# A nanobody at the helix-and-loop surface of a receiver domain

A surface that mixes hydrocarbon, carboxylates and exposed backbone poses a double problem: a binder must cover the nonpolar groups without stranding the polar ones. Here the target was a response regulator receiver domain-containing protein from Polyangia, whose site joined helical leucines and aspartates to a proline-bearing loop.

Target sequence: MAHPGVVFLDDDKDLRDLFVDVVALLAERECLTVGSVDELVHNRKQVLGADLVILDINLGPGLPSGLDAYKWLREQNYRGQVVFLTGHAASHPLVAEARQFAGVRVYEKPLPVPTIARLLEREPD

Starting nanobody sequence: EVQLVESGGGLVQPGRSLTLSCAASGFSISTNGMGWYRQAPGKQRELVAAIFKGHTDYADSVKGRFTISRDNAKNSIYLQMNSLRPEDTALYYCAKGPLTLGFLTDSGEPDYWGQGTQVTVSS

Here is the predicted structure of the unmutated complex.
């Protein structure tokens, strides 16, 4: 039985490529990386089929943020696990807003591989 | 048995270059994160450079001057240090892990360390 997929949203291509290699090292799971909220929405079917979505909060000036991605997932009734990832200080307004969402954890960059491994080992049943 | 053996340290004048080598045994570097750390007297050990597959990362203080590389056939990693400064004086350690997303670790300890090789930059 194939494991459900993983989605990683981050505007840094080098970080997306690294994430793919780290997931391949830790598990043989299908991994989709996207660089923007628009790209996330474009891949709606694969995204909604994943059981883990990792959202970078800051996706560039003047562009929709990881919070916008989260709100879109709520509108789609997404039931999988969502976590935020941030390079911002805890006091940053977007980080403060992210921490107000119930049931969603916020992690600071850099994200340790053992933490990624625990997120990937969440039982689908 | 995992072993990491550093070599190539020495005394050099500022502005010169030096290449450090680390021979690994007991595991394959091709499927592991590897790094170079350094510790100056009275300072905490700090990550200098990390490598995992085609991904590399560097401490800000060495970007543009130091290059980490690997040779999977020799199961070895290297640190090319150019434009050396007195501030680069330290004991340099080869290390296996930890790997983080973005490579720089804030508090993790590597799985294994070498014995270290001394680099001294002095006129």
């Amino acid at each position: 039985m194939a494991h459900p997929g993983v989605v990683f949203l981050d505007d840094d291509k080098d970080l997306r490529d690294l994430f793919v290699d780290v997931v391949a090292l830790l598990a043989e799971r299908e991994c989709l990386t996207v660089g923007s909220v628009d790209e996330l929405v474009h891949n709606r079917k694969q995204v909604l089929g994943a059981d883990l979505v990792i959202l970078d909060i800051n996706l560039g000036p003047g562009l929709p943020s990881g919070l916008d991605a989260y709100k879109w997932l709520r509108e789609q009734n997404y039931r999988g696990q969502v976590v935020f990832l941030t390079g911002h200080a805890a006091s940053h307004p977007l980080v403060a807003e992210a921490r107000q969402f119930a049931g969603v954890r916020v992690y600071e960059k850099p994200l340790p591989v053992p933490t990624i491994a625990r997120l990937l080992e969440r039982e689908p049943d | 048995e995992v072993q990491l053996v550093e070599s190539g340290g020495g005394l050099v004048q500022p502005g010169r270059s030096l290449t450090l080598s680390c021979a690994a045994s007991g595991f394959s570097i091709s499927t592991n994160g590897m790094g170079w750390y350094r510790q100056a007297p009275g300072k905490q050990r700090e990550l200098v450079a990390a490598i995992f597959k085609g991904h590399t990362d560097y401490a800000d203080s060495v970007k543009g001057r130091f290059t980490i590389s690997r040779d999977n056939a020799k199961n070895s990693i290297y640190l090319q240090m150019n434009s050396l400064r007195p501030e680069d004086t330290a004991l340099y350690y080869c290390a296996k892990g930890p790997l983080t997303l973005g490579f720089l670790t804030d508090s993790g300890e590597p799985d294994y360390w070498g014995q270290g090789t001394q680099v001294t930059v002095s006129s």

All structures and binding effects were computed, and none was measured. Numbering is sequential along each chain, rather than by an antibody scheme.

In the starting model, the binder's CDR2 lay against a target helix through F52, K53 and H55. In CDR3, L99 and L101 formed backbone hydrogen bonds with target V113 and L111, respectively. Each step mutated the best design so far, called the template.

## Step 1: F52Y/G102A/F103R

For binding to the target, F52Y/G102A/F103R was predicted to be detrimental. Binder F52 had rested on target L18 and L25, while in CDR3 G102 grazed target L15 and L18 and F103 had no lasting contact. The variant could not be placed reliably. A hydroxyl beside leucines may have been costly, but the mutations were not separated.

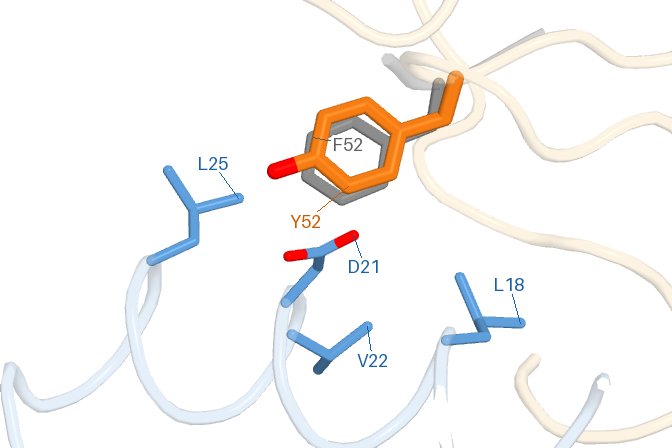
F52Y near target L18, D21, V22 and L25, with the old side chain gray, the new one orange and target residues blue. Only one of the repeated predictions is pictured each time, with dashes for its possible hydrogen bonds; the text goes by what most predictions agree on, which may be fewer bonds.

## Step 2: F52M/K53R/T100R

As a set, F52M/K53R/T100R appeared to disfavor modelled binding. It removed the ring covering target L18 and L25, lengthened the cation beside target D21, and put a charge where binder T100 had met target P110 and P112. No dependable pose emerged to show which mattered.

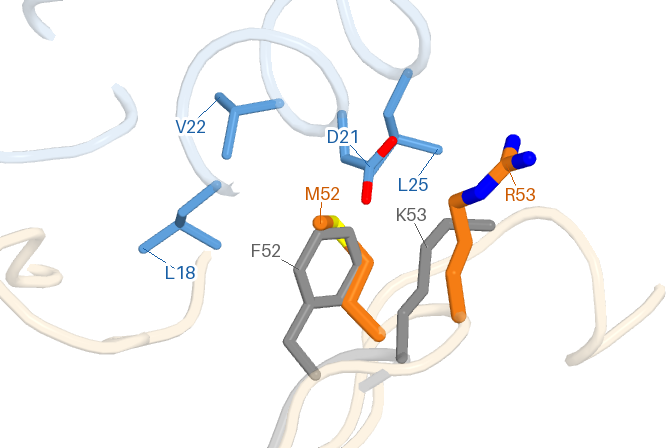
F52M/K53R beside target L18, D21, V22 and L25.

## Step 3: T31S/L101D

When T31S/L101D was introduced, the predicted complex was much weaker. T31 in CDR1 had only brushed target L25, whereas binder L101 had nestled among target F8, L15, L18, F19, L111 and I116. The new geometry was uncertain, but the cost of burying a carboxylate in that hydrophobic pocket was the likelier cause.

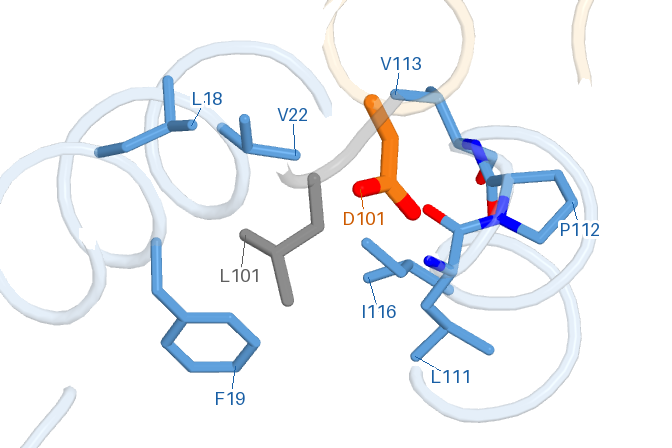
L101D, overlaid on the template's pose, among target L18, F19, V22, L111 and I116.

## Step 4: G33A/K53R

In this binder, G33A/K53R did not appreciably alter predicted binding. CDR1 position 33 made no persistent contact before or after, and R53 lay against target D21 as lysine had, suggesting that either cation suited the aspartate. The starting design remained the template.

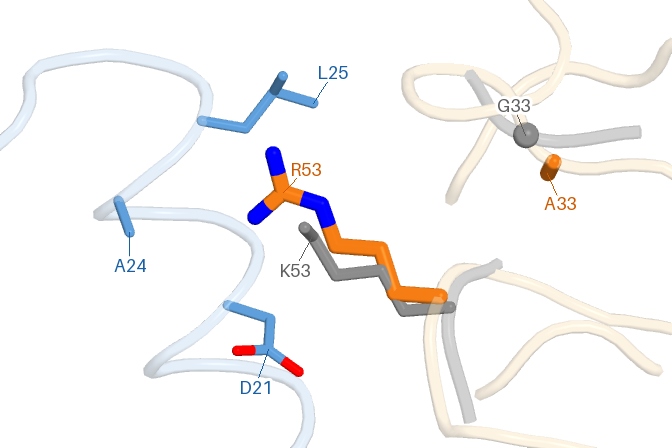
G33A/K53R with target D21, A24 and L25.

## Step 5: G97I/T100S/D106A

In silico, the G97I/T100S/D106A variant's affinity improved over the template. Within CDR3, S100 kept threonine's contact with target P110 but lost that with P112, and A106 settled against P110, where aspartate had made no stable contact. Position 97 stayed off the target. A methyl group against the proline ring plausibly helped, although no mutation was isolated. All three were carried forward.

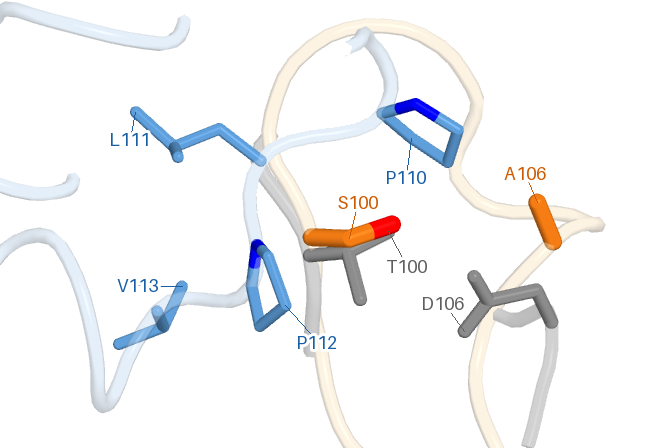
T100S/D106A beside target P110, L111, P112 and V113.

## Step 6: K53P/S100T/A106S

The calculations suggested that K53P/S100T/A106S might well bind far less tightly than the template. Binder K53 had met target D21, and the other two residues target P110; their replacements could not be located with confidence. Proline was a reasonable suspect, since it removed a charge and constrained the CDR2 backbone.

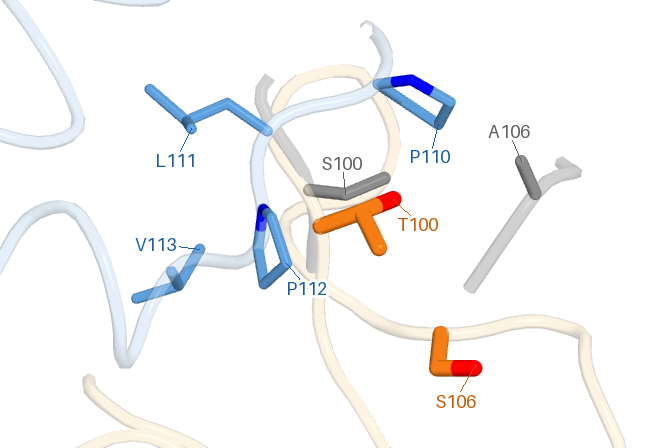
S100T/A106S beside target P110, L111, P112 and V113.

## Step 7: H55F/L99I/F103W

For target binding, H55F/L99I/F103W was computed to be strongly detrimental. Binder H55 had contacted target D17, L18 and D21, making a hydrogen bond to D21 that a phenyl ring cannot supply. Binder L99 had paired with target V113, and F103 had skimmed target P110. Without a credible pose, loss of the histidine's bond remained only one possible explanation.

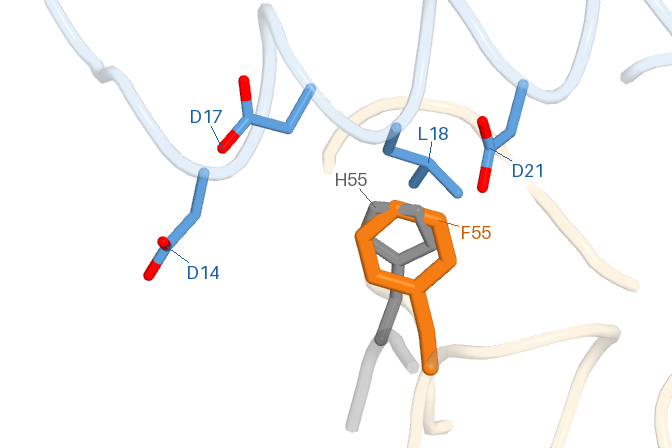
H55F near target D14, D17, L18 and D21.

## Step 8: T31I/K53R

Taken as a pair, T31I/K53R appeared to disfavor predicted binding sharply. In the template, these positions leaned on target L25 and D21, respectively; the variant had no well-defined placement. Because K53R had been tolerated in step 4, suspicion fell on T31I, though the contacts did not explain so large a loss.

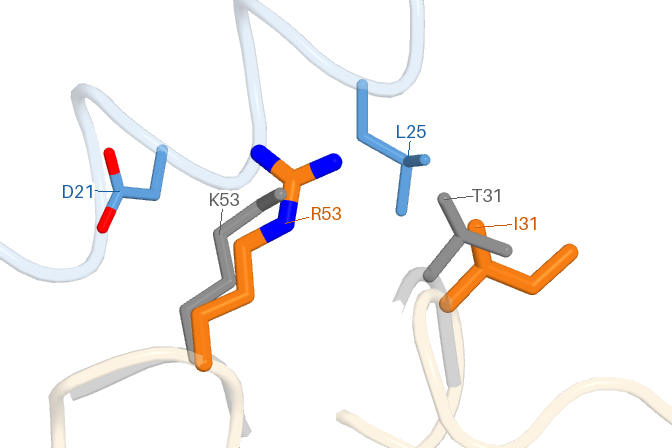
T31I/K53R with target D21 and L25.

## Step 9: L101Y/A106D

With L101Y/A106D introduced, the modelled complex was far weaker. Tyrosine brought bulk and a hydroxyl to the binder's pocket-filling position, while aspartate replaced the alanine lying on target P110. Either could have disrupted nonpolar packing, but the new contacts were unresolved.

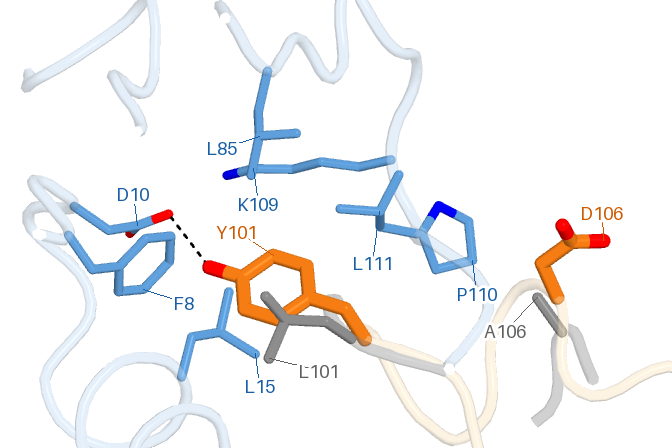
L101Y/A106D with target F8, L15, L85, P110 and L111.

## Step 10: T31L/L101D

In this binder, T31L/L101D greatly reduced predicted binding. Binder T31 had touched target L25 and binder L101 had filled the pocket; no convincing pose survived their replacement. The echo of step 3 pointed to the aspartate, although position 31 changed both times.

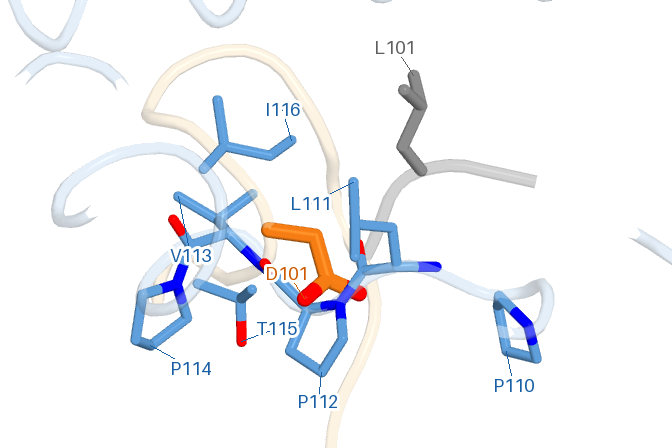
L101D, overlaid on the template's pose, beside target P110 through I116.

## Step 11: T31L/L99W/L101F

In silico, the affinity of T31L/L99W/L101F declined steeply relative to the template. Larger nonpolar groups replaced those facing target L25, V113 and the pocket, and the binding mode became uncertain. Hydrophobicity apparently could not substitute for fit.

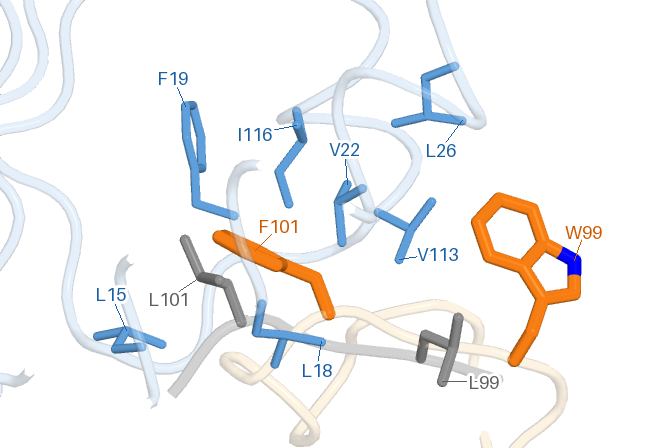
L99W/L101F among target L15, L18, F19, V113 and I116.

## Step 12: S100W/L101W

By prediction, S100W/L101W might well bind less tightly than the template. Adjacent indoles replaced the serine on target P110 and the leucine in the pocket. Crowding was plausible, although no trustworthy pose demonstrated it. The step 5 design remained the template.

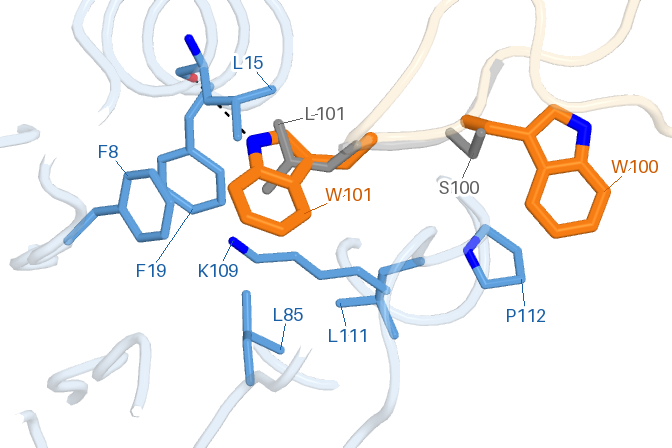
S100W/L101W with target F8, L15, F19, L111 and P112.

## Step 13: F103P/S107G

For binding to the target, F103P/S107G was predicted to be highly beneficial. Binder F103 had only grazed target P110, and P103 made no sustained contact, nor did position 107 before or after. Binder L101 even lost its packing against target L111, while keeping their backbone hydrogen bond.

Contacts at the mutated positions thus did not explain the gain. Proline restricts a backbone and glycine frees it, so together they may have favored a CDR3 shape suited to the site. Both entered the template.

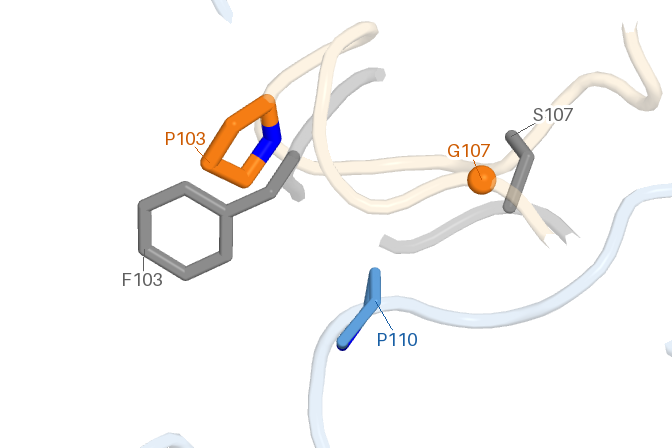
F103P/S107G with target P110.

## Step 14: K53R/L101Y

As a pair, K53R/L101Y appeared to disfavor computed binding strongly. Binder K53 had lain against target D21, and L101 against target F8, L15, L18, F19 and I116. As in step 9, the tyrosine variant found no reliable orientation, suggesting that a phenol suited this pocket poorly.

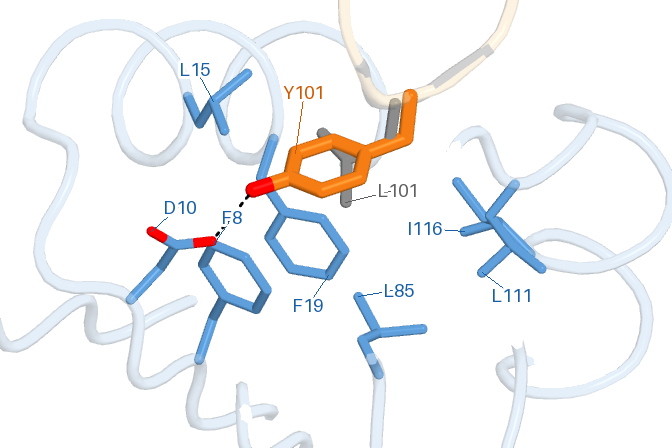
L101Y among target F8, L15, F19, L111 and I116.

## Step 15: T31R/K53R/S100T

When T31R/K53R/S100T was introduced, the predicted complex was essentially no different in strength. Binder R31 still met target L25 and T100 still met target P110, while R53 only brushed target D21 and L25. These positions seemed to allow some polar substitutions, but the mutations were not retained.

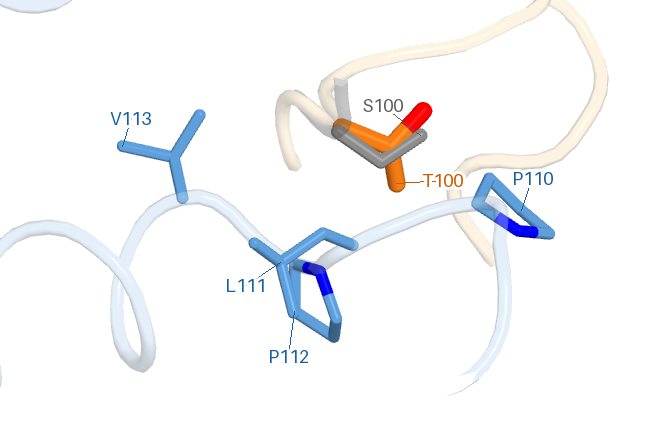
S100T beside target P110, L111, P112 and V113.

## Step 16: S100F/L101V

In this binder, S100F/L101V reduced predicted binding. F100 spread across target P110, L111 and P112, where serine had met only P110. Binder V101 kept the backbone bond and the contacts with target F19 and I116, and gained V22, but lost F8, L15 and L18. Wider coverage of the loop apparently did not compensate for valine's shorter reach.

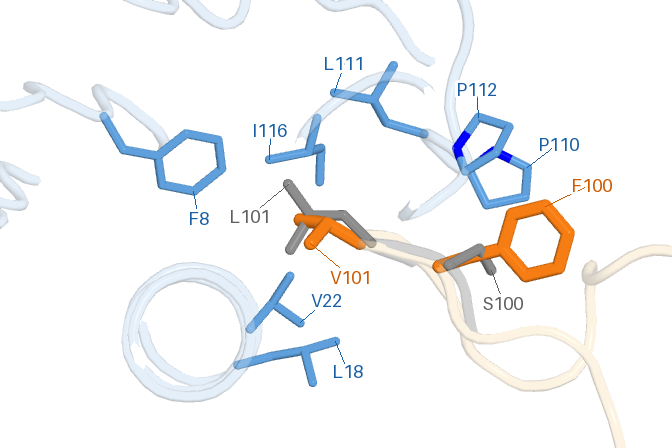
S100F/L101V with target F8, L18, V22, P110, P112 and I116.

## Step 17: H55N/L99I

In silico, the affinity of H55N/L99I fell far below the template's. Binder N55 lost target D17 but retained the L18 contact and D21 hydrogen bond, and added a bond to the L18 backbone. Binder I99 still touched target V113, but their backbone hydrogen bond was gone. Isoleucine's branch near the main chain may have disturbed that pairing, consistent with step 7, although position 55 changed on both occasions.

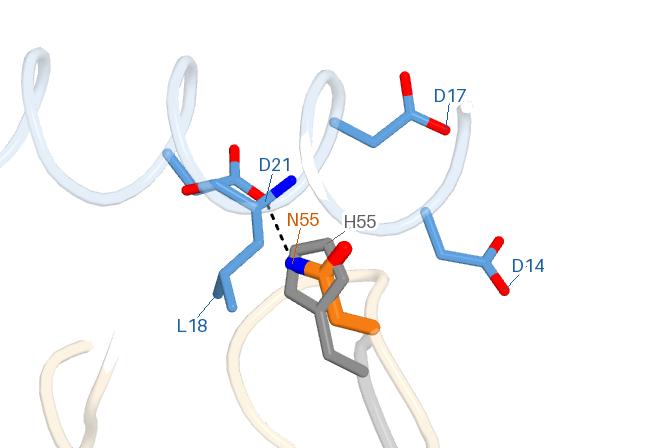
H55N near target D14, D17, L18 and D21.

## The resulting design: G97I/T100S/F103P/D106A/S107G

The best design came from step 13 and included the step 5 mutations. It was predicted to bind far better than the starting nanobody, with moderate confidence in the modelled interface.

Final sequence: EVQLVESGGGLVQPGRSLTLSCAASGFSISTNGMGWYRQAPGKQRELVAAIFKGHTDYADSVKGRFTISRDNAKNSIYLQMNSLRPEDTALYYCAKIPLSLGPLTAGGEPDYWGQGTQVTVSS

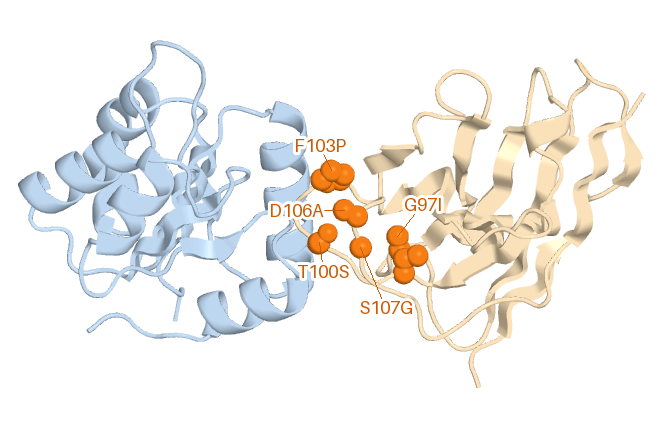
The final complex, with the target pale blue, the binder pale orange and side chains differing from the start as orange spheres.

## What the target wants from a binder

The predictions favored leucine at binder position 101, reaching target F8, L15, L18, F19 and I116, together with backbone hydrogen bonds from binder L101 to target L111 and from binder L99 to target V113. Along the helix, the favored arrangement placed the binder's aromatic F52 and aliphatic L104 over target leucines, with a cation at 53 and the hydrogen-bonding H55 beside target D21. Small polar residues sufficed at binder positions 31 and 100. Both predicted gains came from CDR3 mutations around these anchors that left the anchor residues themselves unchanged.

The predictions argued against charge, aromatic bulk or a shorter chain at binder position 101. They also disfavored variants with proline at 53, isoleucine or leucine at 31, or replacements for F52, H55 or L99, although each of these was tested only alongside other mutations.